The target is a transcriptional regulator from Halobacteriales, written without a prefix throughout: MSEVDDAILEFLHALGRPGGAQVALPPRPIWYHLVNELETLDKSPATFSRRLKQLTERGLLEMRDENAAYYRISETGLAYLDGEITAEQLLLSEE

The starting antibody has a heavy chain (H:) and a light chain (L:), each numbered sequentially as shown: VH: QVQLVQSGGGVVQPGRSLKLSCLASGYTGRPRFMNWVKQRPGRGLEWIGRIDEESGSTHYNQDFKDRFTISRDKSKNTLYLQMNSLRPEDTAVYYCARGGFFTLDDWGQGTLVTVSS VL: DIQMTQSPSTLSASVGDRVTITCKASENVYFLLSWYQQKPGKAPKLLIYGAGNLQTGVPSRFSGSGSGTDFTLTISSLQPDDFATYYCGQFVRKPFTFGQGTKVEVK

Predicted complex (target, then binder):
């Protein structure tokens, strides 16, 4: 898990569950906040697109609307943030 | 389950050095950063700096960067704070804290450092 | 640096009271504000992350609100365990900074 991956997951987690549902965002607002507004990271939009796609393929994120690519943290992503599963366990489960 | 156990404090004279330790147990790989925080008696909390547990990269509050160094021994799961050229205003409780990008989630019990002649 | 200013510095209250503490940031910290509770002789404890989300194990009488520069921590009905000092903190721009603290003490 990269620094970018952890930052994305933690950012989406911090947005919380207004109305009981986890917030989902498209890639540009996520990149814009973490890089431009918050200066948490210094990475390109292309880097973010790759990591969002990879995190979704590994089950840590899920898409709400594939047409607009809205990403939110999944239950597996929450388990990772809480330390209930490790990055190594996620790699093994790909097999 | 994560526990941070601190050691290395004490009474020292101005101009001397001291190295604080923070032993982590119950390691899960999360959250990513280890931090040091200062609290002077009757005062608030002051962030000293942090280290990325994966990369070893450090970032410091500029007020401390000249005299304080954060390091770790990954094989011992131990975080260190090296404090040099100590002054009376460095008298404080020092906390190690584990956190992510936006919070300090778990804190050690604190280590008292007293700098006086 | 982002300055975090809490109000009041000290608050006297009775069990059952509704307690409100404010935190003002000198610059926009968006929604990324956290609240910590500290009792004498103990380390701070994270209560609230992301302005309004309760950390696991925190009683539901605690709540947080706000965004941008103005934030509020509320205890809906003060309990004996809640007499403590409360800090807001921002971990958005380095150096990370905390409010000066609000001591909630028995009336």
């Amino acid at each position: 898990m990269s620094e970018v991956d952890d930052a994305i997951l933690e950012f989406l987690h911090a947005l919380g569950r207004p109305g009981g549902a986890q917030v989902a965002l498209p890639p540009r607002p996520i990149w814009y906040h973490l890089v431009n507004e918050l200066e948490t990271l210094d990475k390109s939009p292309a880097t973010f697109s790759r990591r969002l796609k990879q995190l979704t393929e590994r089950g840590l994120l899920e898409m709400r609307d594939e047409n607009a690519a809205y990403y939110r943290i999944s239950e597996t992503g929450l388990a990772y943030l809480d330390g209930e599963i490790t990055a190594e366990q996620l790699l093994l489960s790909e097999e | 389950q994560v526990q941070l156990v601190q050691s290395g404090g004490g009474v020292v004279q101005p101009g001397r050095s001291l190295k604080l330790s923070c032993l982590a147990s119950g390691y899960t790989g999360r959250p990513r950063f280890m931090n040091w925080v200062k609290q002077r008696p009757g005062r608030g909390l002051e962030w000293i700096g942090r280290i990325d547990e994966e990369s070893g990269s450090t970032h410091y509050n500029q007020d401390f960067k000249d005299r304080f160094t954060i390091s770790r021994d990954k094989s011992k799961n131990t975080l260190y704070l090296q404090m040099n050229s100590l002054r009376p205003e460095d008298t404080a409780v020092y906390y190690c804290a584990r956190g992510g990008f936006f919070t300090l989630d778990d804190w050690g019990q604190g280590t008292l450092v007293t700098v006086s002649s | 640096d982002i300055q975090m200013t809490q109000s009041p510095s000290t608050l006297s209250a009775s069990v059952g009271d509704r307690v409100t503490i404010t935190c003002k940031a000198s610059e926009n910290v968006y929604f990324l504000l956290s609240w910590y509770q500290q009792k004498p002789g103990k380390a701070p404890k994270l209560l609230i992350y992301g302005a309004g989300n309760l950390q696991t194990g925190v009683p539901s009488r605690f709540s947080g609100s706000g965004s941008g520069t103005d934030f509020t921590l509320t205890i809906s009905s003060l309990q004996p365990d809640d007499f403590a000092t409360y800090y807001c903190g921002q971990f958005v721009r380095k150096p990370f900074t905390f409010g000066q603290g609000t001591k909630v003490e028995v009336k």

Everything below is computed, not measured: a structure prediction model supplies the contacts, and its interface score, not an assay, decides how each candidate is judged.

### Candidate 1: L:Tyr30 to Thr

L:Tyr30 sits in CDR-L1, where it hydrogen-bonds to target Glu37 and lies against Glu37 and Leu38, on a helix. The substitution swaps a large aromatic side chain for a small polar one.

This candidate is predicted to bind more tightly than the start, and it becomes the best design so far. L:Thr30 keeps only its packing against Glu37. The contact changes are losses, so they do not explain the gain.

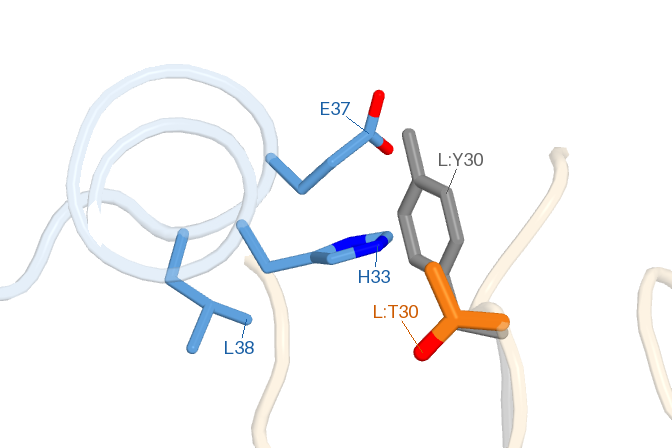
L:Tyr30 to Thr, with the old side chain in gray, the new one in orange and target residues His33, Glu37 and Leu38 in blue. In every panel, a dashed line is a polar contact in that particular model; the description keeps to bonds found in a majority of the models.

### Candidate 2: H:Gly100 to Asn with L:Arg93 to His

H:Gly100, in CDR-H3, makes only marginal contact with target Glu10. L:Arg93, in CDR-L3, forms a salt bridge with target Glu39.

Predicted binding is greatly reduced, and neither substitution is kept. H:Asn100 gains a hydrogen bond and packing with Glu10, but H:Phe101 next to it loses its backbone hydrogen bond to the same residue. L:His93 has only slight contact with Glu37 and Leu38. Losing a firmly positive side chain beside Glu39 is a plausible cause, though the pair cannot be separated here.

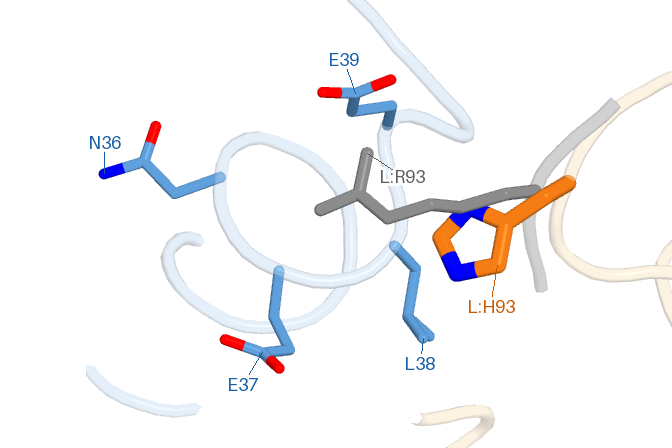
L:Arg93 to His, with target residues Asn36, Glu37, Leu38 and Glu39.

### Candidate 3: L:Phe31 to Met with L:Arg93 to Ile

L:Phe31, in CDR-L1, packs against target Phe11, Ala14 and Leu15, a greasy patch on a helix. L:Arg93 again starts with its salt bridge to Glu39.

The candidate ranks far lower, so the best design so far stands. L:Met31 still reaches all three patch residues, whereas L:Ile93 merely grazes Leu38. Isoleucine has no charge to offer Glu39, which probably hurts. Some packing also disappears elsewhere, between H:Arg32 and Asp6 and between L:Leu32 and Leu38, and the two substitutions are not tested apart.

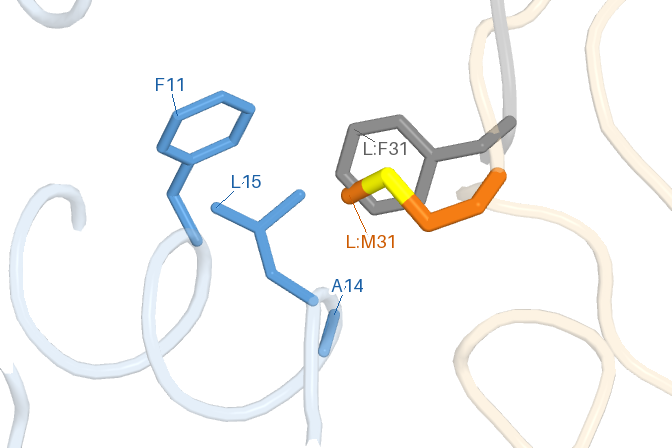
L:Phe31 to Met, with target residues Phe11, Ala14 and Leu15.

### Candidate 4: H:Phe101 to His with L:Leu32 to Trp and L:Val92 to Ala

H:Phe101, in CDR-H3, packs against target Glu3, Asp6, Ala7 and Thr40, and its backbone hydrogen-bonds to Glu10. L:Leu32 touches Phe11 and Leu38; L:Val92 packs on Leu38.

Predicted binding is essentially unchanged, and the best design so far stays in place. H:His101 keeps the old contacts and adds a side-chain hydrogen bond to Glu10. L:Trp32 spreads over Phe11, Ala14, His33 and Leu38 and hydrogen-bonds to His33, while L:Ala92 hardly reaches Leu38. More contacts, then, do not guarantee a better rank.

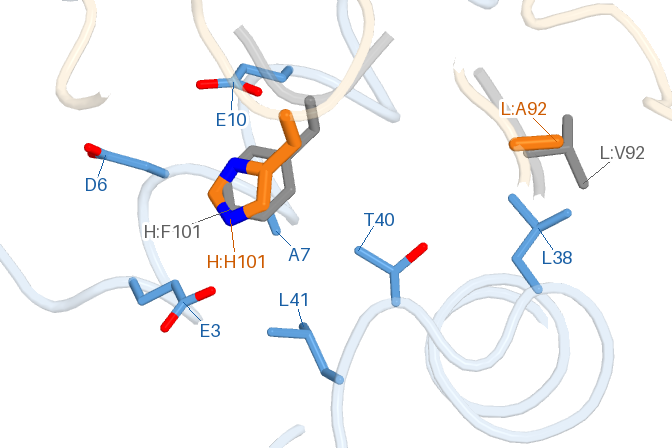
H:Phe101 to His and L:Val92 to Ala, with target residues Glu3, Asp6, Ala7, Glu10, Leu38, Thr40 and Leu41.

### Candidate 5: H:Phe101 to His

Here the CDR-H3 substitution is made alone, so H:Phe101 again starts out packed among Glu3, Asp6, Ala7 and Thr40.

Its rank barely moves, and it is not carried forward. H:His101 gains the side-chain hydrogen bond to Glu10 and keeps the backbone one. H:Arg32 also picks up a hydrogen bond to the backbone of target Ser2. The polar ring seems to suit these acidic neighbors about as well as phenylalanine does.

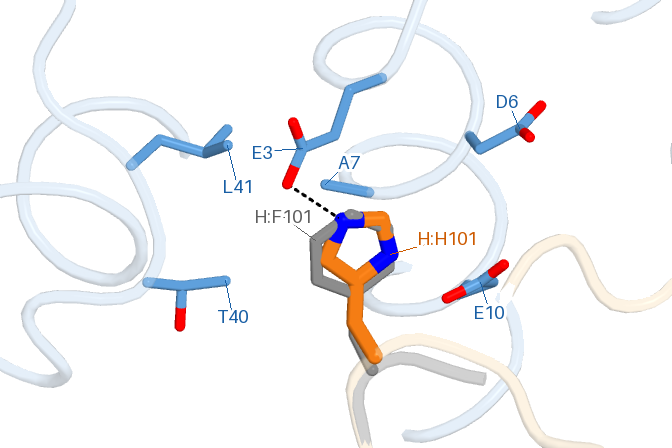
H:Phe101 to His, with target residues Glu3, Asp6, Ala7, Glu10, Thr40 and Leu41.

### Candidate 6: H:Arg32 to Ser with H:Gly100 to Asp and H:Phe101 to Tyr

H:Arg32, in CDR-H1, packs on target Glu3 and Asp6 and forms a salt bridge with Asp6. H:Gly100 lies near Glu10, and H:Phe101 has the contacts already described.

Predicted affinity decreases sharply, and all three substitutions are dropped. The model no longer places any of the three new side chains with confidence, so there are no new contacts to read. Removing a positive charge and adding a negative one beside an acidic surface is a likely problem, but the shares cannot be divided.

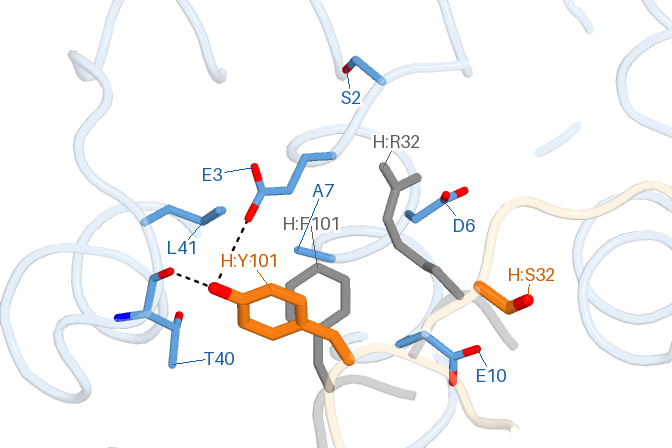
H:Phe101 to Tyr and H:Arg32 to Ser, with target residues Ser2, Glu3, Asp6, Ala7, Glu10, Thr40 and Leu41.

### Candidate 7: H:Asp52 to Asn

H:Asp52, in CDR-H2, sits close to target Glu3, a pairing of like charges that looks unfavorable. Asparagine removes the charge at nearly the same size.

Even so, the candidate is predicted to bind more weakly, and the aspartate stays. H:Asn52 does hydrogen-bond to Glu3. Meanwhile H:Arg30 loses its salt bridge with Asp6, and H:Arg32 loses packing on Glu3 and Asp6. The local contacts alone do not account for the drop; relieving a like-charge contact is no sure gain.

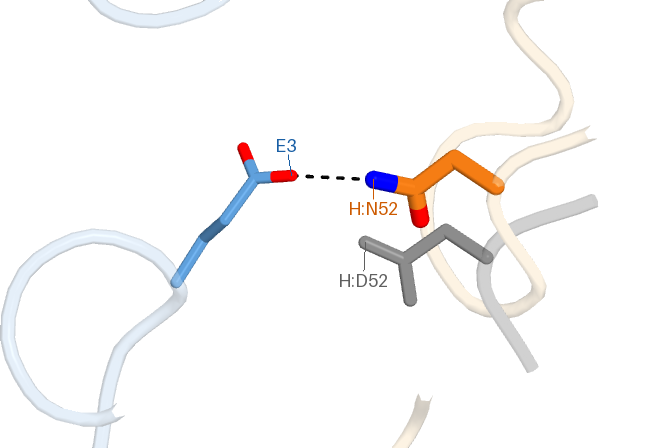
H:Asp52 to Asn, with target residue Glu3.

### Candidate 8: H:Arg32 to Tyr with L:Val92 to Leu

H:Arg32 brings its salt bridge to Asp6 and its packing on Glu3 and Asp6. L:Val92 rests on Leu38.

This candidate ranks far lower and is set aside. Neither new side chain has a reliable position in the model. Tyrosine is large but uncharged, so it cannot replace the salt bridge, which may be the main loss; the leucine's effect remains unknown.

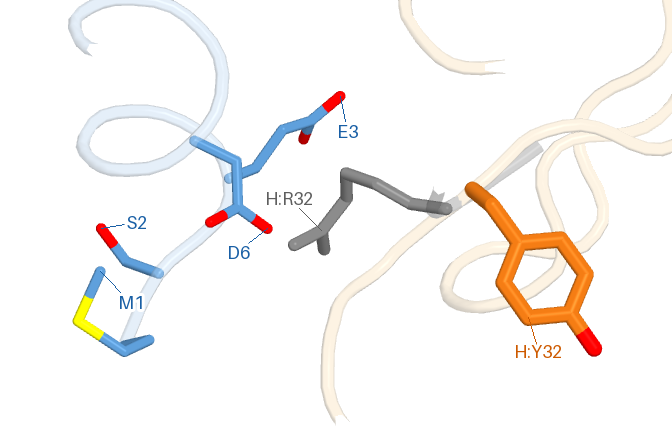
H:Arg32 to Tyr, with target residues Met1, Ser2, Glu3 and Asp6.

### Candidate 9: H:Arg30 to Tyr with H:Phe101 to His and L:Leu32 to Trp

H:Arg30, in CDR-H1, forms salt bridges with target Asp6 and Glu10 and packs on Tyr80. H:Phe101 and L:Leu32 have the contacts given earlier.

Predicted binding is improved, and all three substitutions enter the best design so far. H:Tyr30 packs on Asp6, Glu10, Tyr80 and Leu81, H:His101 hydrogen-bonds to Glu10, and L:Trp32 does so to His33. An aromatic ring plausibly suits Tyr80 and Leu81. His101 and Trp32 brought no clear change alongside L:Ala92, which points toward Tyr30 without proving its role.

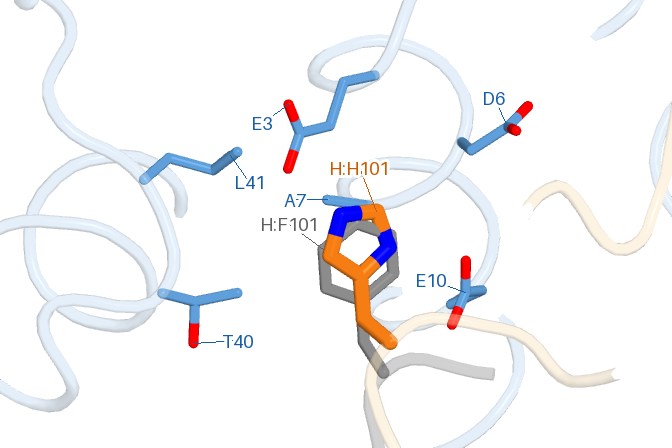
H:Phe101 to His, with target residues Glu3, Asp6, Ala7, Glu10, Thr40 and Leu41.

### Candidate 10: H:Gly100 to Asn with L:Val92 to Ala

In the updated design, H:Gly100 still only skims Glu10, and L:Val92 now has just a faint contact with Leu38.

Predicted affinity increases, and both substitutions are carried forward. H:Asn100 packs on Glu10, H:His101 gains a hydrogen bond to Glu3, and H:Phe102 packs on Glu10. L:Ala92 stays loosely near Leu38 and Thr40. A polar side chain facing Glu10 is a reasonable source of the gain, but the two substitutions are not separated.

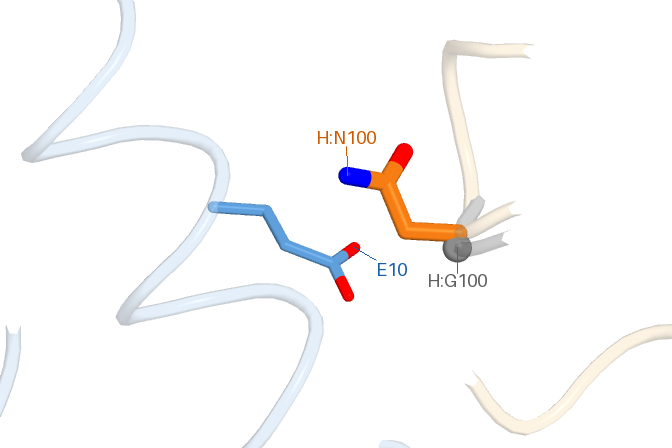
H:Gly100 to Asn, with target residue Glu10.

### Candidate 11: H:Arg32 to Ser

H:Arg32 now hydrogen-bonds to the backbone of Ser2, packs on Glu3 and Asp6, and forms its salt bridge with Asp6. This time it changes alone.

The candidate is predicted to bind far more weakly, so the arginine remains. The short, uncharged serine has no dependable placement. Because nothing else changes, the loss belongs to this position, most likely through the missing positive charge.

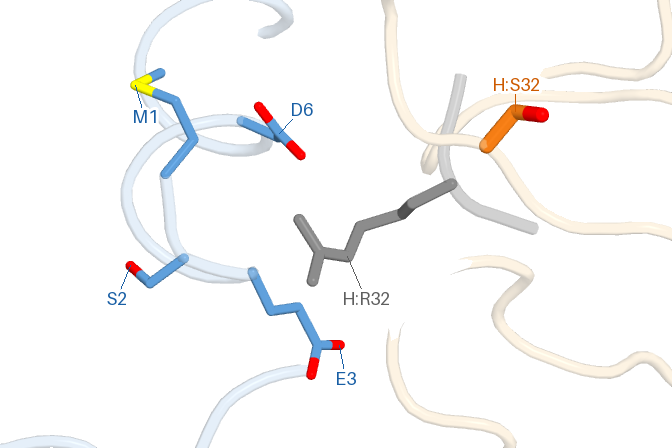
H:Arg32 to Ser, with target residues Met1, Ser2, Glu3 and Asp6.

### Candidate 12: H:Tyr30 to Arg with H:Arg32 to Tyr and H:Asn100 to Gly

H:Tyr30 packs on Asp6, Glu10, Tyr80 and Leu81 and hydrogen-bonds to Glu10. H:Arg32 holds Ser2, Glu3 and Asp6, and H:Asn100 packs on Glu10.

Predicted binding falls steeply, and the best design so far is unchanged. H:Arg30 forms a salt bridge with Glu10, yet H:Tyr32 finds no stable partner on the target and H:Gly100 makes little contact. An arginine at position 30 apparently does not make up for losing the one at position 32, though three changes are mixed here.

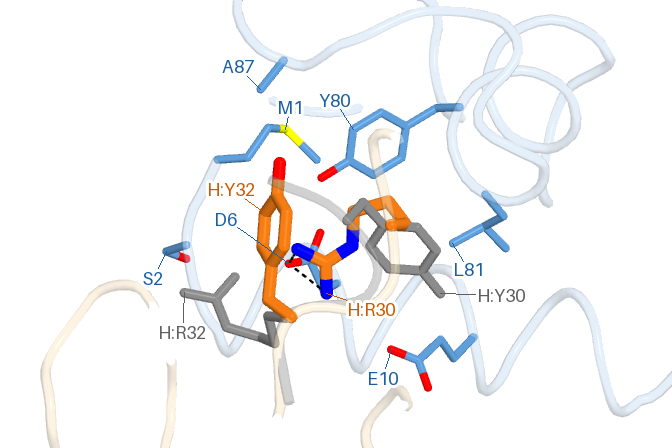
H:Tyr30 to Arg and H:Arg32 to Tyr, with target residues Met1, Ser2, Asp6, Glu10, Tyr80, Leu81 and Ala87.

### Candidate 13: H:Asn100 to His with L:Thr30 to Leu and L:Ala92 to Tyr

H:Asn100 packs on Glu10, L:Thr30 on His33 and Glu37, and L:Ala92 lies loosely by Leu38 and Thr40.

The candidate ranks far lower, and none of it is kept. H:His100 adds a hydrogen bond to the backbone of Leu81, and L:Tyr92 gains one to Glu37. L:Leu30, however, scarcely meets His33, and H:His101 loses its bond to Glu3. A greasy leucine suits charged Glu37 poorly, but which substitution does the damage is unclear.

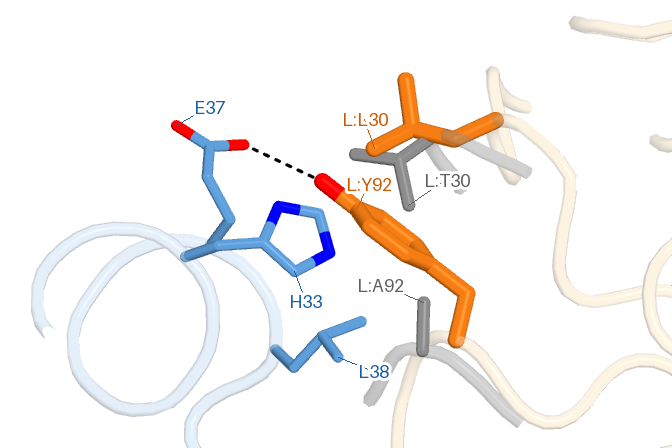
L:Thr30 to Leu and L:Ala92 to Tyr, with target residues His33, Glu37 and Leu38.

### Candidate 14: H:Asp52 to Asn with L:Tyr49 to Phe

H:Asp52 again faces Glu3. L:Tyr49, a framework residue, packs on target His13 and hydrogen-bonds to it.

Predicted affinity decreases by a large margin, and both original residues stay. H:Asn52 hydrogen-bonds to Glu3, as before. L:Phe49 still packs on His13 but, lacking a hydroxyl, cannot keep the hydrogen bond. That loss may add to the penalty already seen for Asn52 alone. Light-chain contacts with His33 and Glu37 also vanish.

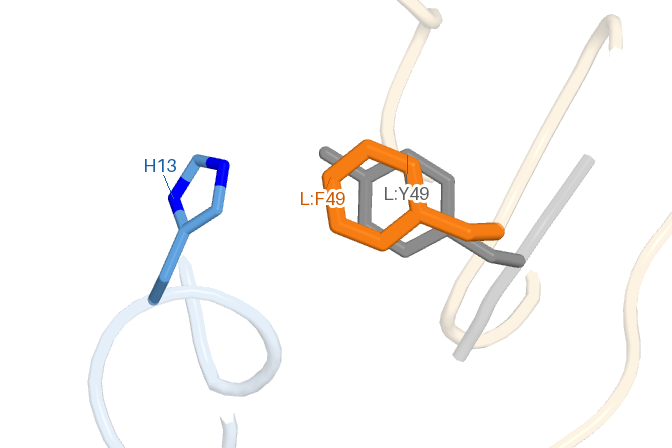
L:Tyr49 to Phe, with target residue His13.

### Candidate 15: H:His101 to Phe with L:Phe31 to Ala

H:His101 hydrogen-bonds to Glu3 and Glu10 and packs on Glu3, Asp6, Ala7, Glu10 and Thr40. L:Phe31 fills the patch of Phe11, Ala14 and Leu15.

The result is a much lower rank, and the best design so far holds. Neither new side chain is confidently placed. Since Phe and His rank alike at position 101 in the earlier background, the small alanine, which cannot cover the greasy patch, is the likelier culprit; the pairing leaves doubt.

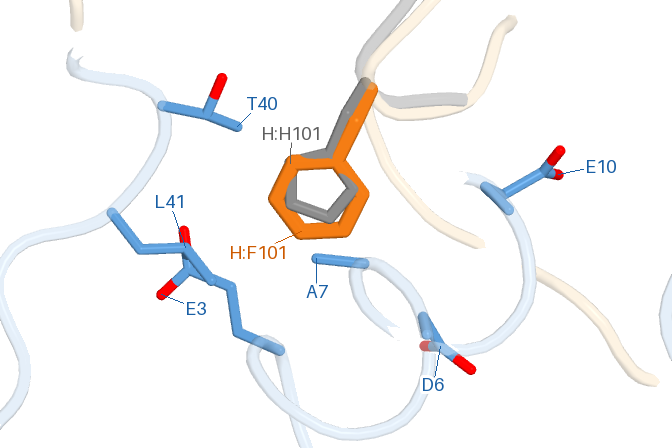
H:His101 to Phe, with target residues Glu3, Asp6, Ala7, Glu10, Thr40 and Leu41.

### What this target wants from a binder

The best design overall is candidate 10, predicted to bind far more tightly than the start: VH: QVQLVQSGGGVVQPGRSLKLSCLASGYTGYPRFMNWVKQRPGRGLEWIGRIDEESGSTHYNQDFKDRFTISRDKSKNTLYLQMNSLRPEDTAVYYCARGNHFTLDDWGQGTLVTVSS VL: DIQMTQSPSTLSASVGDRVTITCKASENVTFWLSWYQQKPGKAPKLLIYGAGNLQTGVPSRFSGSGSGTDFTLTISSLQPDDFATYYCGQFARKPFTFGQGTKVEVK

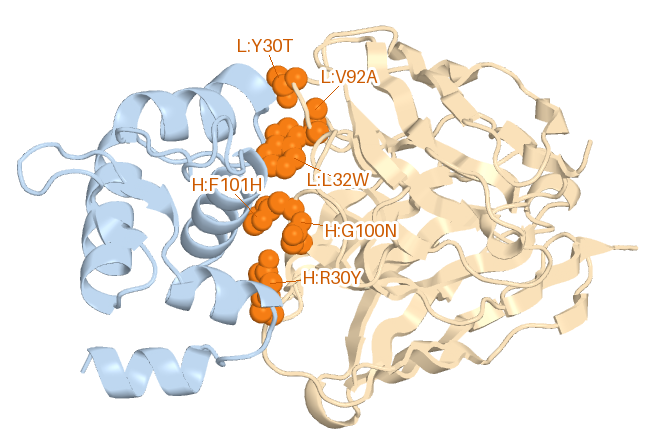
The whole final complex, with the target in pale blue, the binder in pale orange and the side chains that differ from the start as orange spheres.

The predictions favor a binder that answers an acidic surface with positive charge and polar groups, and a greasy patch with aromatic rings. The firmest lesson is H:Arg32, beside Ser2, Glu3 and Asp6: serine alone costs a great deal, and every candidate lacking this arginine ranks far lower. Near it, H:Asp52 is best left alone, despite facing Glu3.

At H:30, tyrosine appears well suited to Tyr80 and Leu81, and at H:100 asparagine suits Glu10, though both arrived in company. Position H:101 accepts phenylalanine or histidine.

On the light chain, threonine at L:30 is favored over tyrosine on its own evidence. The predictions also lean toward an aromatic ring at L:31 against Phe11, Ala14 and Leu15, tyrosine at L:49 for His13, and arginine at L:93 near Glu37 and Glu39, but each was changed only alongside something else. Tryptophan at L:32 and alanine at L:92 are compatible with the best design, their separate value unknown.

What to avoid most is giving up the positive charge at H:32. Trading away L:Arg93 or shrinking L:Phe31 also looks risky, and an added hydrogen bond is no promise of tighter predicted binding.